The target is the quinol monooxygenase YgiN from Jiangella, possibly just one domain of the protein. The binder, a nanobody, faces a largely helical site that mixes nonpolar side chains with polar and acidic ones.

Target sequence: MSEPFIFVSNHRVKEGRLEELCRLCREYADFVEANEPRAMGFRLSIDDDGPRLSHIIVQPDAAAMDEHLKMAHERIGAALELVDTTSVEVYGQPGPLLAEALRHNADMGVPVAIASERLGGFARPVAA

Starting nanobody: EVQLVESGGGLVQAGGSLRLSCVASGIILNTYIMAWYRQPPGNERDWVATILRDGTLYADSVKGRFTVSRDNAKNTLYLQMNSLEPEDTATYYCWDFGTFIWGQGTLVTVSS

Predicted complex (target, then binder):
């Protein structure tokens, strides 16, 4: 199994938009599950206090992440209208499309971190 | 096929104004995040402005002088540039977040 590519973003939910965001996020997650069979993991979570949205994507490689950006762009755009992005972290070497998106976030003042040197790690299958 | 075509560049004196246009085909602009970038001669592309459905963001260097807008009926993104300065000289590009497509660029030259 190749080393997974990991994307993490955090967002502050815009005032009055939490219910709409939750609906869109459930639909977005269902879309990815149905249409992106290469995706290894996908999580959207709201914290209890904020509200803050956290997004974690695990992909087999950078190309799968770029494919995700293209396939899900309308849902990503719709969700981004409801939040302010507060950070983005990438573990792995981003492909060209993600790199453009990361630069755009950095240009707008979003903290972006890319950690491309892996020192170690593993993932275990979950028993059925 | 998605295409973005910029126009409206030209030579203008400092203090002047220009309006740039970016005409899109193959997409509907009102559902996408769009940006203007510029590339000064011999330099990398710099972010200028971003438009969302419900908001706009600007680089500090252009705030108060530039306005991004769109006309959904014409599928066109605009950049109104006022109080132009020689450091605004660059090739200006539009960029679409959803498709990652860039236009070909339109040159703006601001003379003193």
């Amino acid at each position: 199994m190749s080393e997974p590519f990991i994307f993490v973003s955090n967002h502050r939910v815009k005032e009055g938009r939490l219910e709409e965001l939750c609906r869109l996020c459930r639909e977005y997650a269902d879309f990815v599950e149905a249409n992106e069979p290469r995706a290894m993991g996908f999580r959207l979570s709201i914290d209890d206090d904020g509200p803050r949205l956290s997004h974690i994507i695990v992909q087999p490689d950078a190309a799968a992440m770029d494919e995700h950006l293209k396939m899900a762009h309308e849902r990503i755009g719709a969700a981004l209208e409801l939040v302010d992005t507060t950070s983005v972290e990438v573990y792995g070497q981003p492909g060209p499309l993600l790199a453009e998106a990361l630069r755009h976030n950095a240009d707008m003042g979003v903290p972006v971190a890319i950690a491309s040197e892996r020192l170690g790690g593993f993932a275990r299958p979950v028993a059925a | 096929e998605v295409q973005l075509v910029e126009s409206g560049g030209g030579l203008v004196q400092a203090g002047g104004s220009l309006r740039l246009s970016c005409v899109a085909s193959g997409i509907i602009l009102n559902t996408y995040i769009m940006a203007w970038y510029r590339q000064p001669p011999g330099n990398e592309r710099d972010w200028v402005a971003t438009i969302l459905r419900d908001g706009t963001l600007y680089a500090d260097s252009v705030k108060g002088r530039f306005t991004v807008s769109r006309d959904n009926a014409k599928n066109t993104l605009y950049l109104q540039m006022n109080s132009l300065e020689p450091e605004d000289t660059a090739t200006y590009y539009c960029w679409d977040f959803g498709t990652f497509i860039w236009g070909q660029g339109t040159l703006v030259t601001v003379s003193s």

Numbering runs sequentially along each chain, not by an antibody scheme. Every structure and outcome here reflects a prediction model's view of the interface, and none comes from the lab.

At the start, the nanobody's CDR3 loop lies against the target's Leu69, Ile76, Leu97, Glu100 and Ala101. Its framework and CDR2 meet the target's Arg103, His104, Asp107 and Met108, while CDR1 and CDR2 reach the target's Leu80 and Glu81. Each mutant is made from the incumbent, the best design so far, and compared with it.

## Position 29, leucine to threonine

What does L29T, in CDR1, do to the starting design? Computed binding goes down sharply. The nanobody's Leu29 has no steady contact with the target, yet with threonine the model cannot place the binder confidently. The contacts do not explain this, though leucine may help hold the loop in shape.

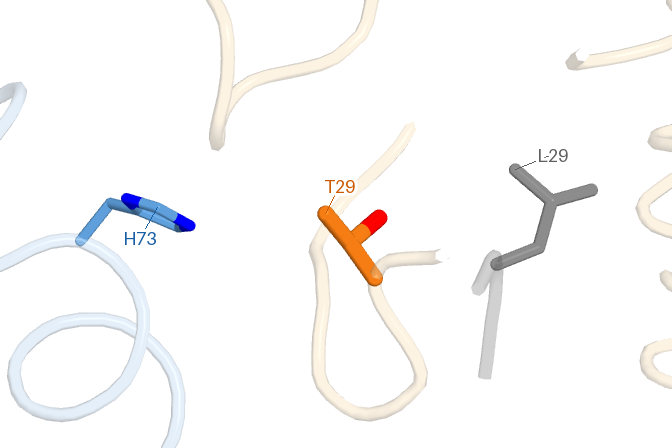
L29T is laid onto the earlier design's pose near the target's His73, with the old side chain gray, the new one orange and target residues blue. Each close-up shows one of several predicted models, with close polar atoms joined by dashes; a bond that most other predictions lack is treated as absent in the text.

## Position 52, leucine to lysine

How does a positive charge fare in CDR2, with L52K? The mutant is predicted to bind better and becomes the incumbent. Leucine only grazes the target's Glu81. Lysine sits near the target's Lys14, a like charge, and the nanobody's Asp54 loses a backbone hydrogen bond to Glu81. Neither change explains the gain, though lysine may suit the generally acidic surroundings.

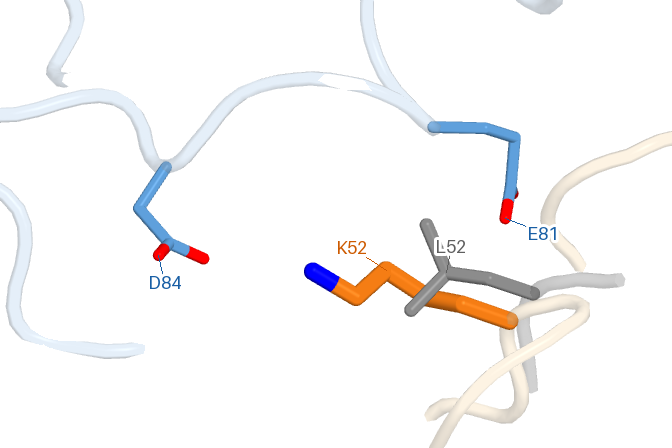
L52K is shown with the target's Glu81 and Asp84.

## Position 95, tryptophan to histidine

Can a smaller ring serve at the base of CDR3, as in W95H? The substitution is predicted to be neutral, so the incumbent stays. Tryptophan hydrogen-bonds to the target's Glu100 and packs against both it and His104. Histidine retains only the hydrogen bond. The nanobody's Tyr37 loses its contacts with the target's His104 and Asp107, while its Phe97 moves from Ile76 to His104, perhaps compensating.

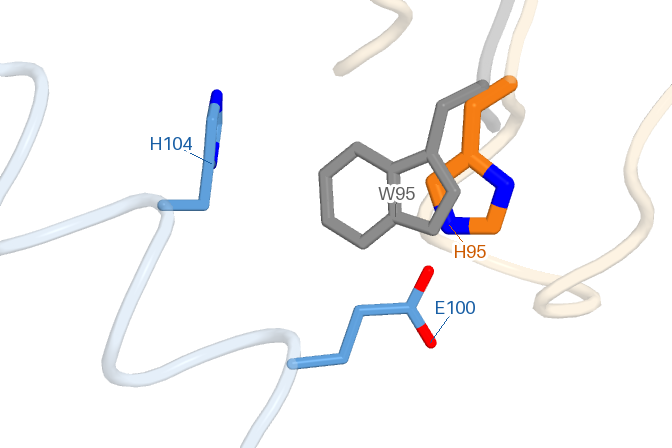
W95H is shown with the target's Glu100 and His104.

## Position 95, tryptophan to serine

And what of W95S, which has no ring? This mutant is far less likely to bind, by the model, which finds no reliable pose. Serine is probably too short either to reach the target's Glu100 or to cover His104. Taken with histidine, this suggests that the position needs some bulk and a hydrogen-bond donor with enough reach.

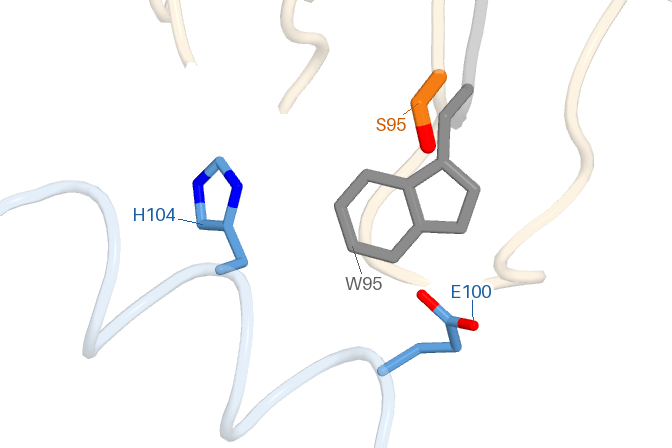
W95S is shown with the target's Glu100 and His104.

## Position 100, phenylalanine to alanine

What happens when F100A trims a CDR3 side chain to a methyl group? The mutant ranks lower. The nanobody's Phe100 nestles among the target's Leu69, Leu97, Glu100 and Ala101, whereas alanine only brushes Leu97 and Glu100. The nanobody's Phe97 shifts from the target's Ile76 to Ala101, but this apparently cannot replace the lost nonpolar packing.

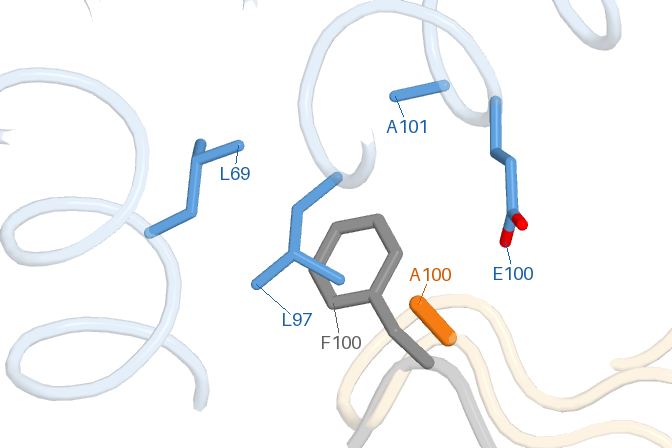
F100A is shown with the target's Leu69, Leu97, Glu100 and Ala101.

## Position 100, phenylalanine to tryptophan

How does a larger ring compare, in F100W? It is predicted to bind worse than the incumbent. Tryptophan still meets the target's Leu69, Leu97 and Ala101 but gives up the packing against Glu100. With both a smaller and a larger residue falling short, shape seems to matter more than sheer nonpolar area.

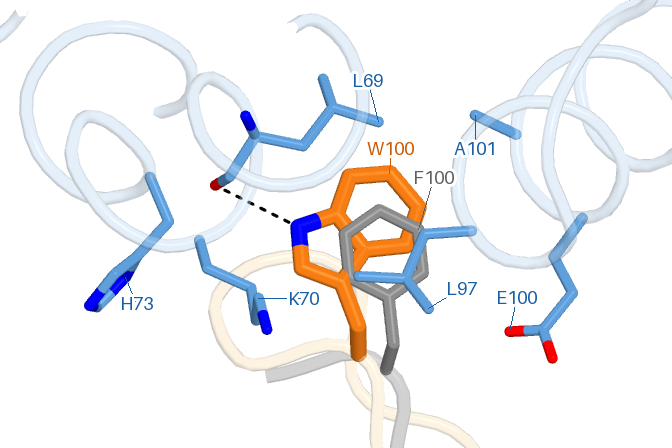
F100W is shown with the target's Leu69, Lys70, His73, Leu97, Glu100 and Ala101.

## Position 55, glycine to glutamate

What comes of adding an acid to CDR2 with G55E? Computed binding goes up, and the substitution is carried forward alongside L52K. Glycine makes no lasting contact, but glutamate forms a salt bridge with the target's Lys14, and the nanobody's Lys52 now packs against Glu81. These gains appear to outweigh the new acid's closeness to the target's Asp84.

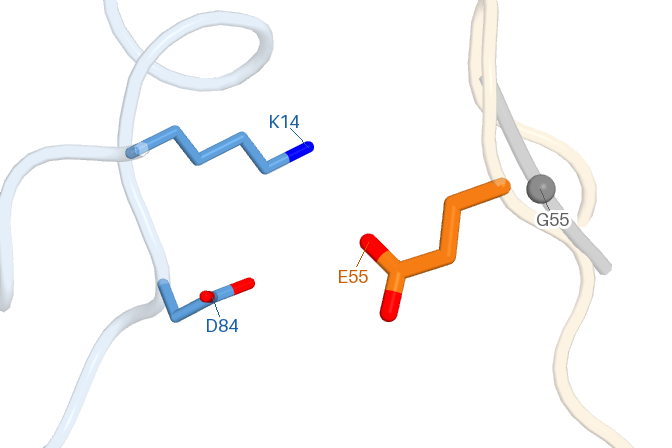
G55E is shown with the target's Lys14 and Asp84.

## Position 33, isoleucine to lysine

Does CDR1 take a charge at the position changed by I33K? The substitution is predicted to be strongly deleterious. Isoleucine rests against the target's Leu80, a natural nonpolar pairing. Lysine leaves it for the target's His104, where the nanobody's Tyr37 trades packing for a hydrogen bond. The likely costs are the lost leucine contact and a charge with no acidic partner.

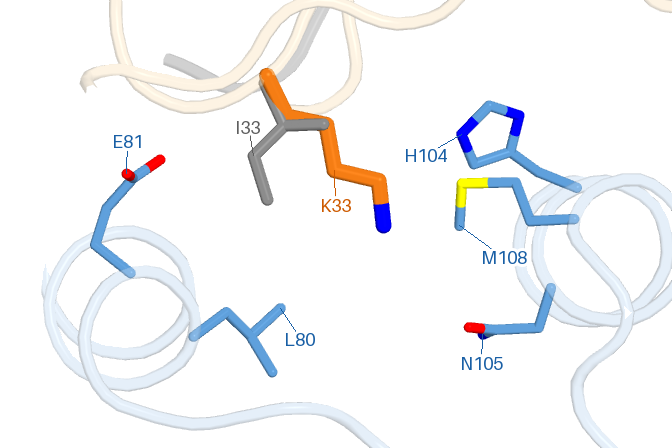
I33K is shown with the target's Leu80, Glu81, His104, Asn105 and Met108.

## Position 98, glycine to proline

What is the effect of stiffening CDR3 with G98P? The mutant ranks far lower. Glycine lightly touches the target's Leu69 and His73, and proline packs more fully against His73, so the contacts alone do not account for the drop. The loop may need a backbone shape that glycine allows and proline forbids.

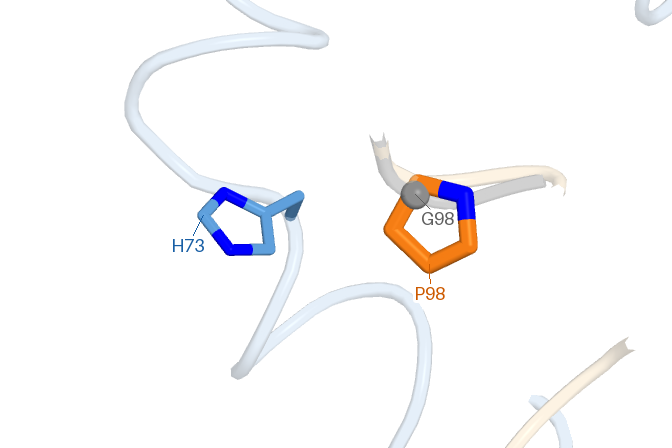
G98P is shown with the target's His73.

## Position 50, threonine to lysine

How does T50K, at the start of CDR2, turn out? The model rates it much less likely to bind and settles on no convincing pose. The nanobody's Thr50 hydrogen-bonds to the target's His104 and packs against His104 and Met108. A long, charged side chain probably cannot fit that snug space.

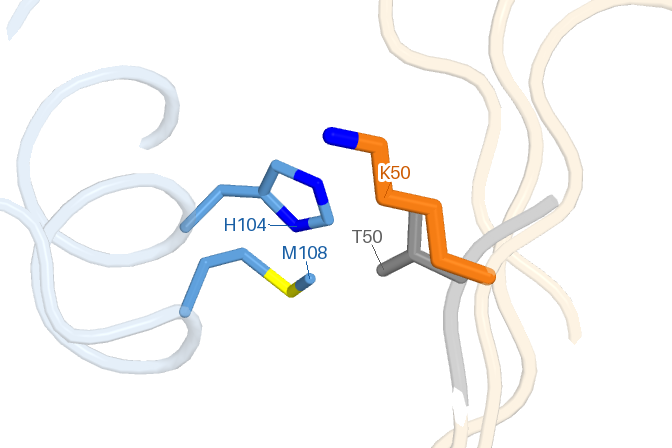
T50K is shown with the target's His104 and Met108.

## Position 50, threonine to alanine

What about going smaller, with T50A? Computed binding again falls steeply. Alanine has no hydroxyl and scarcely reaches the target's His104 and Met108. The nanobody's Tyr37 switches from packing to hydrogen bonding with His104, and its Lys52 and Asp54 lose their contacts with the target's Glu81. Avoiding bulk is evidently not enough, and threonine seems to supply both the fit and the hydrogen bond.

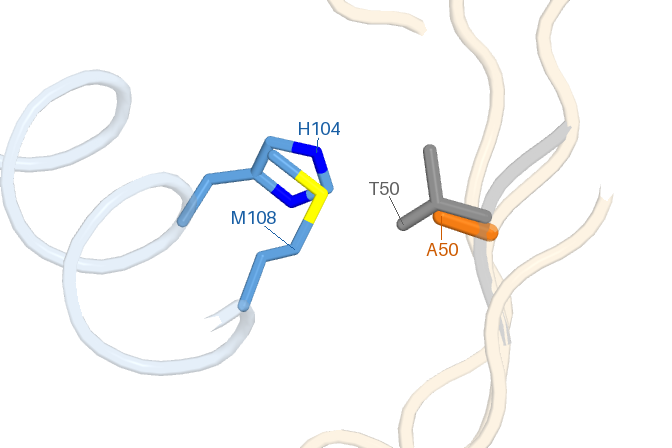
T50A is shown with the target's His104 and Met108.

## Position 97, phenylalanine to arginine

What follows when F97R swaps a CDR3 ring for a charged chain? The substitution is predicted to be beneficial and joins L52K+G55E in the incumbent. Phenylalanine by now packs against the target's Leu80 and Ala101. Arginine lets go of Leu80, keeps Ala101 and adds hydrogen bonds to the target's His104 and Asn105. Its nonpolar stem and polar tip plausibly suit this mixed surface. The nanobody's Asp54 also no longer crowds the target's like-charged Glu81.

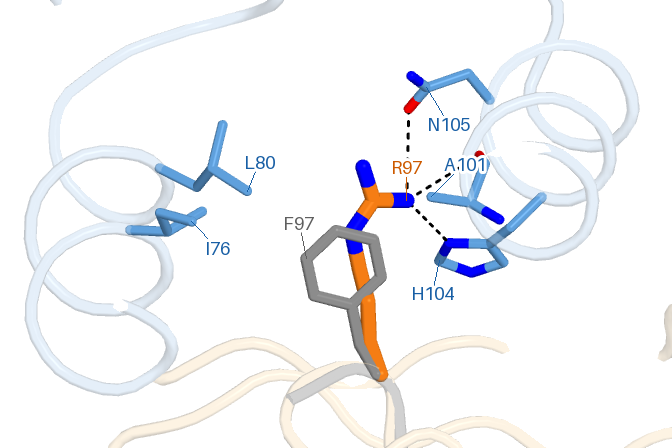
F97R is shown with the target's Ile76, Leu80, Ala101, His104 and Asn105.

## Position 53, arginine to lysine

Does the kind of basic residue matter in CDR2, as R53K asks? The mutant ranks about level with the incumbent, which stays. The nanobody's Arg53 packs against the target's Glu81 and shares a backbone hydrogen bond with it. Lysine keeps the packing alone, suggesting that this bond contributes little.

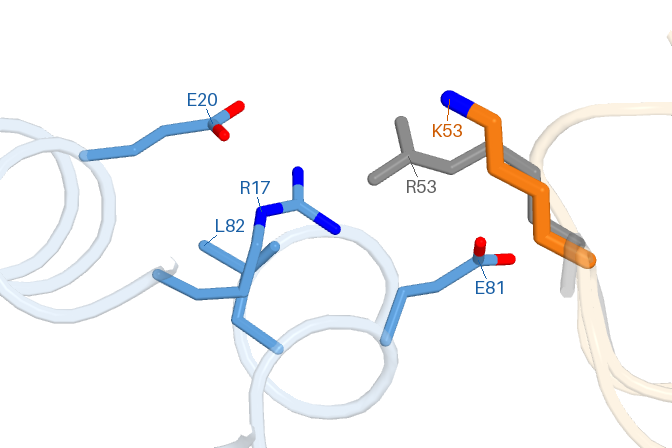
R53K is shown with the target's Arg17, Glu20, Glu81 and Leu82.

## Position 99, threonine to methionine

What does a longer CDR3 side chain bring in T99M? Computed binding hardly moves, and the substitution is not kept. Threonine just skims the target's His73, while methionine packs against it. As with the proline next door, more contact with this histidine brings no predicted gain.

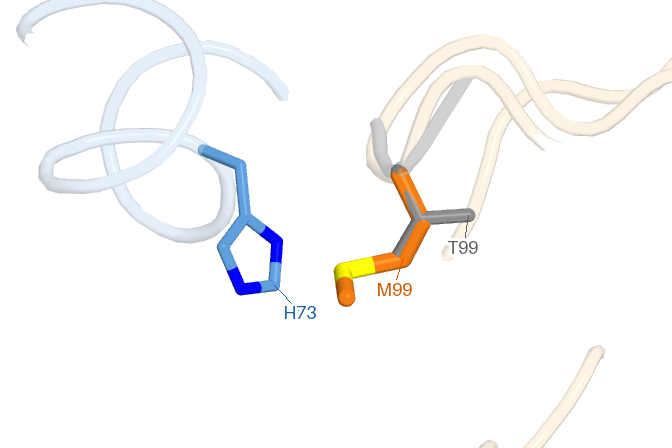
T99M is shown with the target's His73.

## Position 32, tyrosine to phenylalanine

How much rides on the CDR1 hydroxyl that Y32F removes? The change is predicted to be neutral, leaving the incumbent in place. Tyrosine lies over the target's Gly77 and Ala78, and phenylalanine instead meets His73 and Glu74, a turn along the helix. An aromatic ring seems about equally comfortable in either spot.

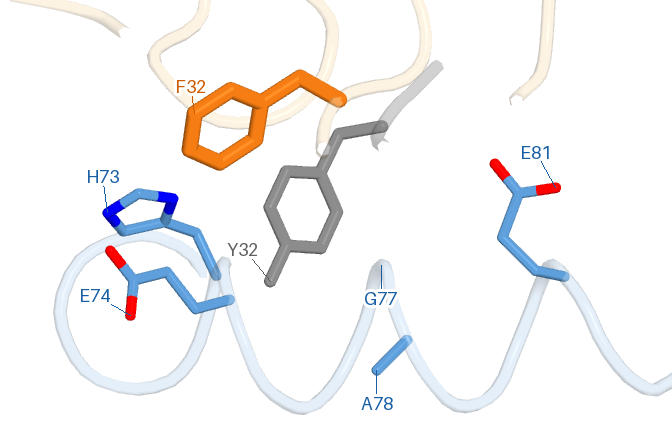
Y32F is shown with the target's His73, Glu74, Gly77, Ala78 and Glu81.

## Position 53, arginine to histidine

How does a mostly uncharged ring do in CDR2, with R53H? It is about as likely to bind, by the model, and is not adopted. Histidine packs against the target's Glu81 without arginine's backbone hydrogen bond. The nanobody's Lys52 meanwhile gains a hydrogen bond to the backbone of the target's Val83 and a salt bridge with Asp84. The position looks tolerant, although these new contacts could mask a loss.

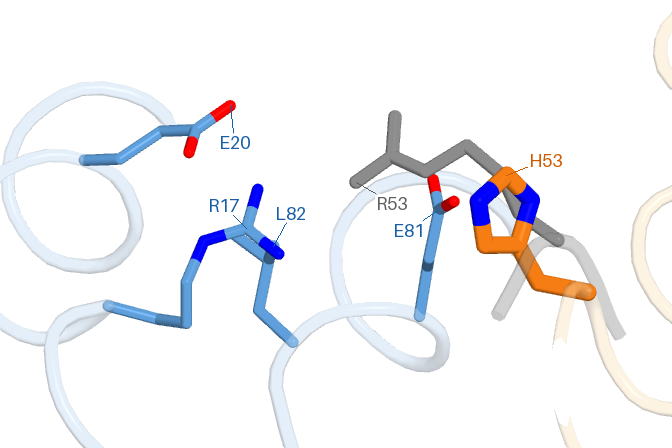
R53H is shown with the target's Arg17, Glu20, Glu81 and Leu82.

## Position 100, phenylalanine to methionine

Can a flexible nonpolar chain stand in for the CDR3 ring, in F100M? The mutant is predicted to bind worse. Methionine holds on to the target's Leu97 and Ala101 but loses Leu69 and Glu100, and the nanobody's Arg97 loses its hydrogen bonds to His104 and Asn105. New packing by the nanobody's Leu57 and Trp102, on the target's Met108 and Glu100 respectively, does not make up the difference. Phenylalanine may both fill this patch and steady the loop.

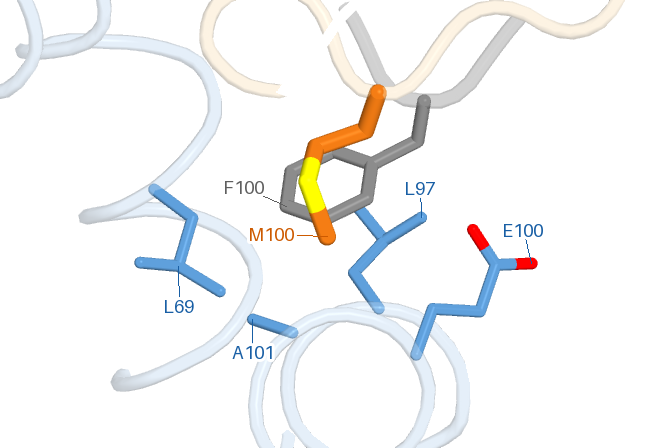
F100M is shown with the target's Leu69, Leu97, Glu100 and Ala101.

## What the predictions favor

The best design overall is L52K+G55E+F97R. It ranks far above the start, with a confidently predicted interface that also includes a salt bridge from the nanobody's Asp54 to the target's Arg17.

Final nanobody: EVQLVESGGGLVQAGGSLRLSCVASGIILNTYIMAWYRQPPGNERDWVATIKRDETLYADSVKGRFTVSRDNAKNTLYLQMNSLEPEDTATYYCWDRGTFIWGQGTLVTVSS

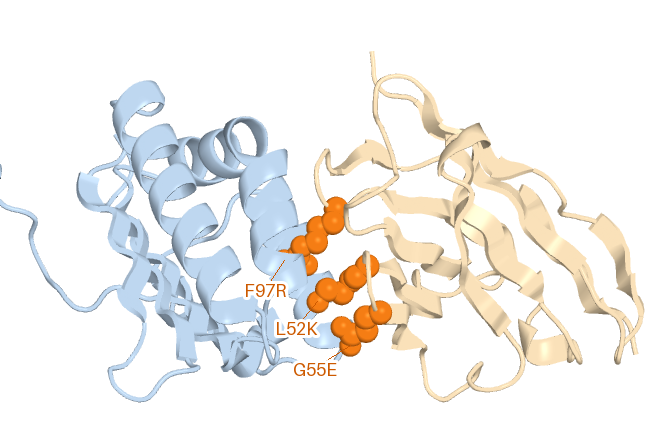
The final complex is shown with the target pale blue, the binder pale orange and the side chains that differ from the start as orange spheres.

The predictions favor a binder that closely surrounds the target's His104. That means threonine at binder position 50, a hydrogen-bonding ring at 95 to reach the target's Glu100, and arginine at 97 to bond with His104 and Asn105. The nanobody's framework residues Tyr37, Arg45, Trp47 and Trp102 also hold this helix, though none is varied here.

On the nonpolar patches, the model prefers phenylalanine at binder position 100, against the target's Leu69, Leu97 and Ala101, and isoleucine at 33, against Leu80. At the charged edge it favors glutamate at 55, paired with the target's Lys14, and, for less clear reasons, lysine at 52. Binder positions 32, 53 and 99 accept the alternatives tried without predicted gain.

The changes to avoid are lysine at binder position 33 or 50, very small side chains at 50, 95 or 100, and tryptophan or methionine at 100. The nanobody's Leu29 and Gly98 are also best left alone, since they hardly meet the target yet the replacements tried sharply lower computed binding.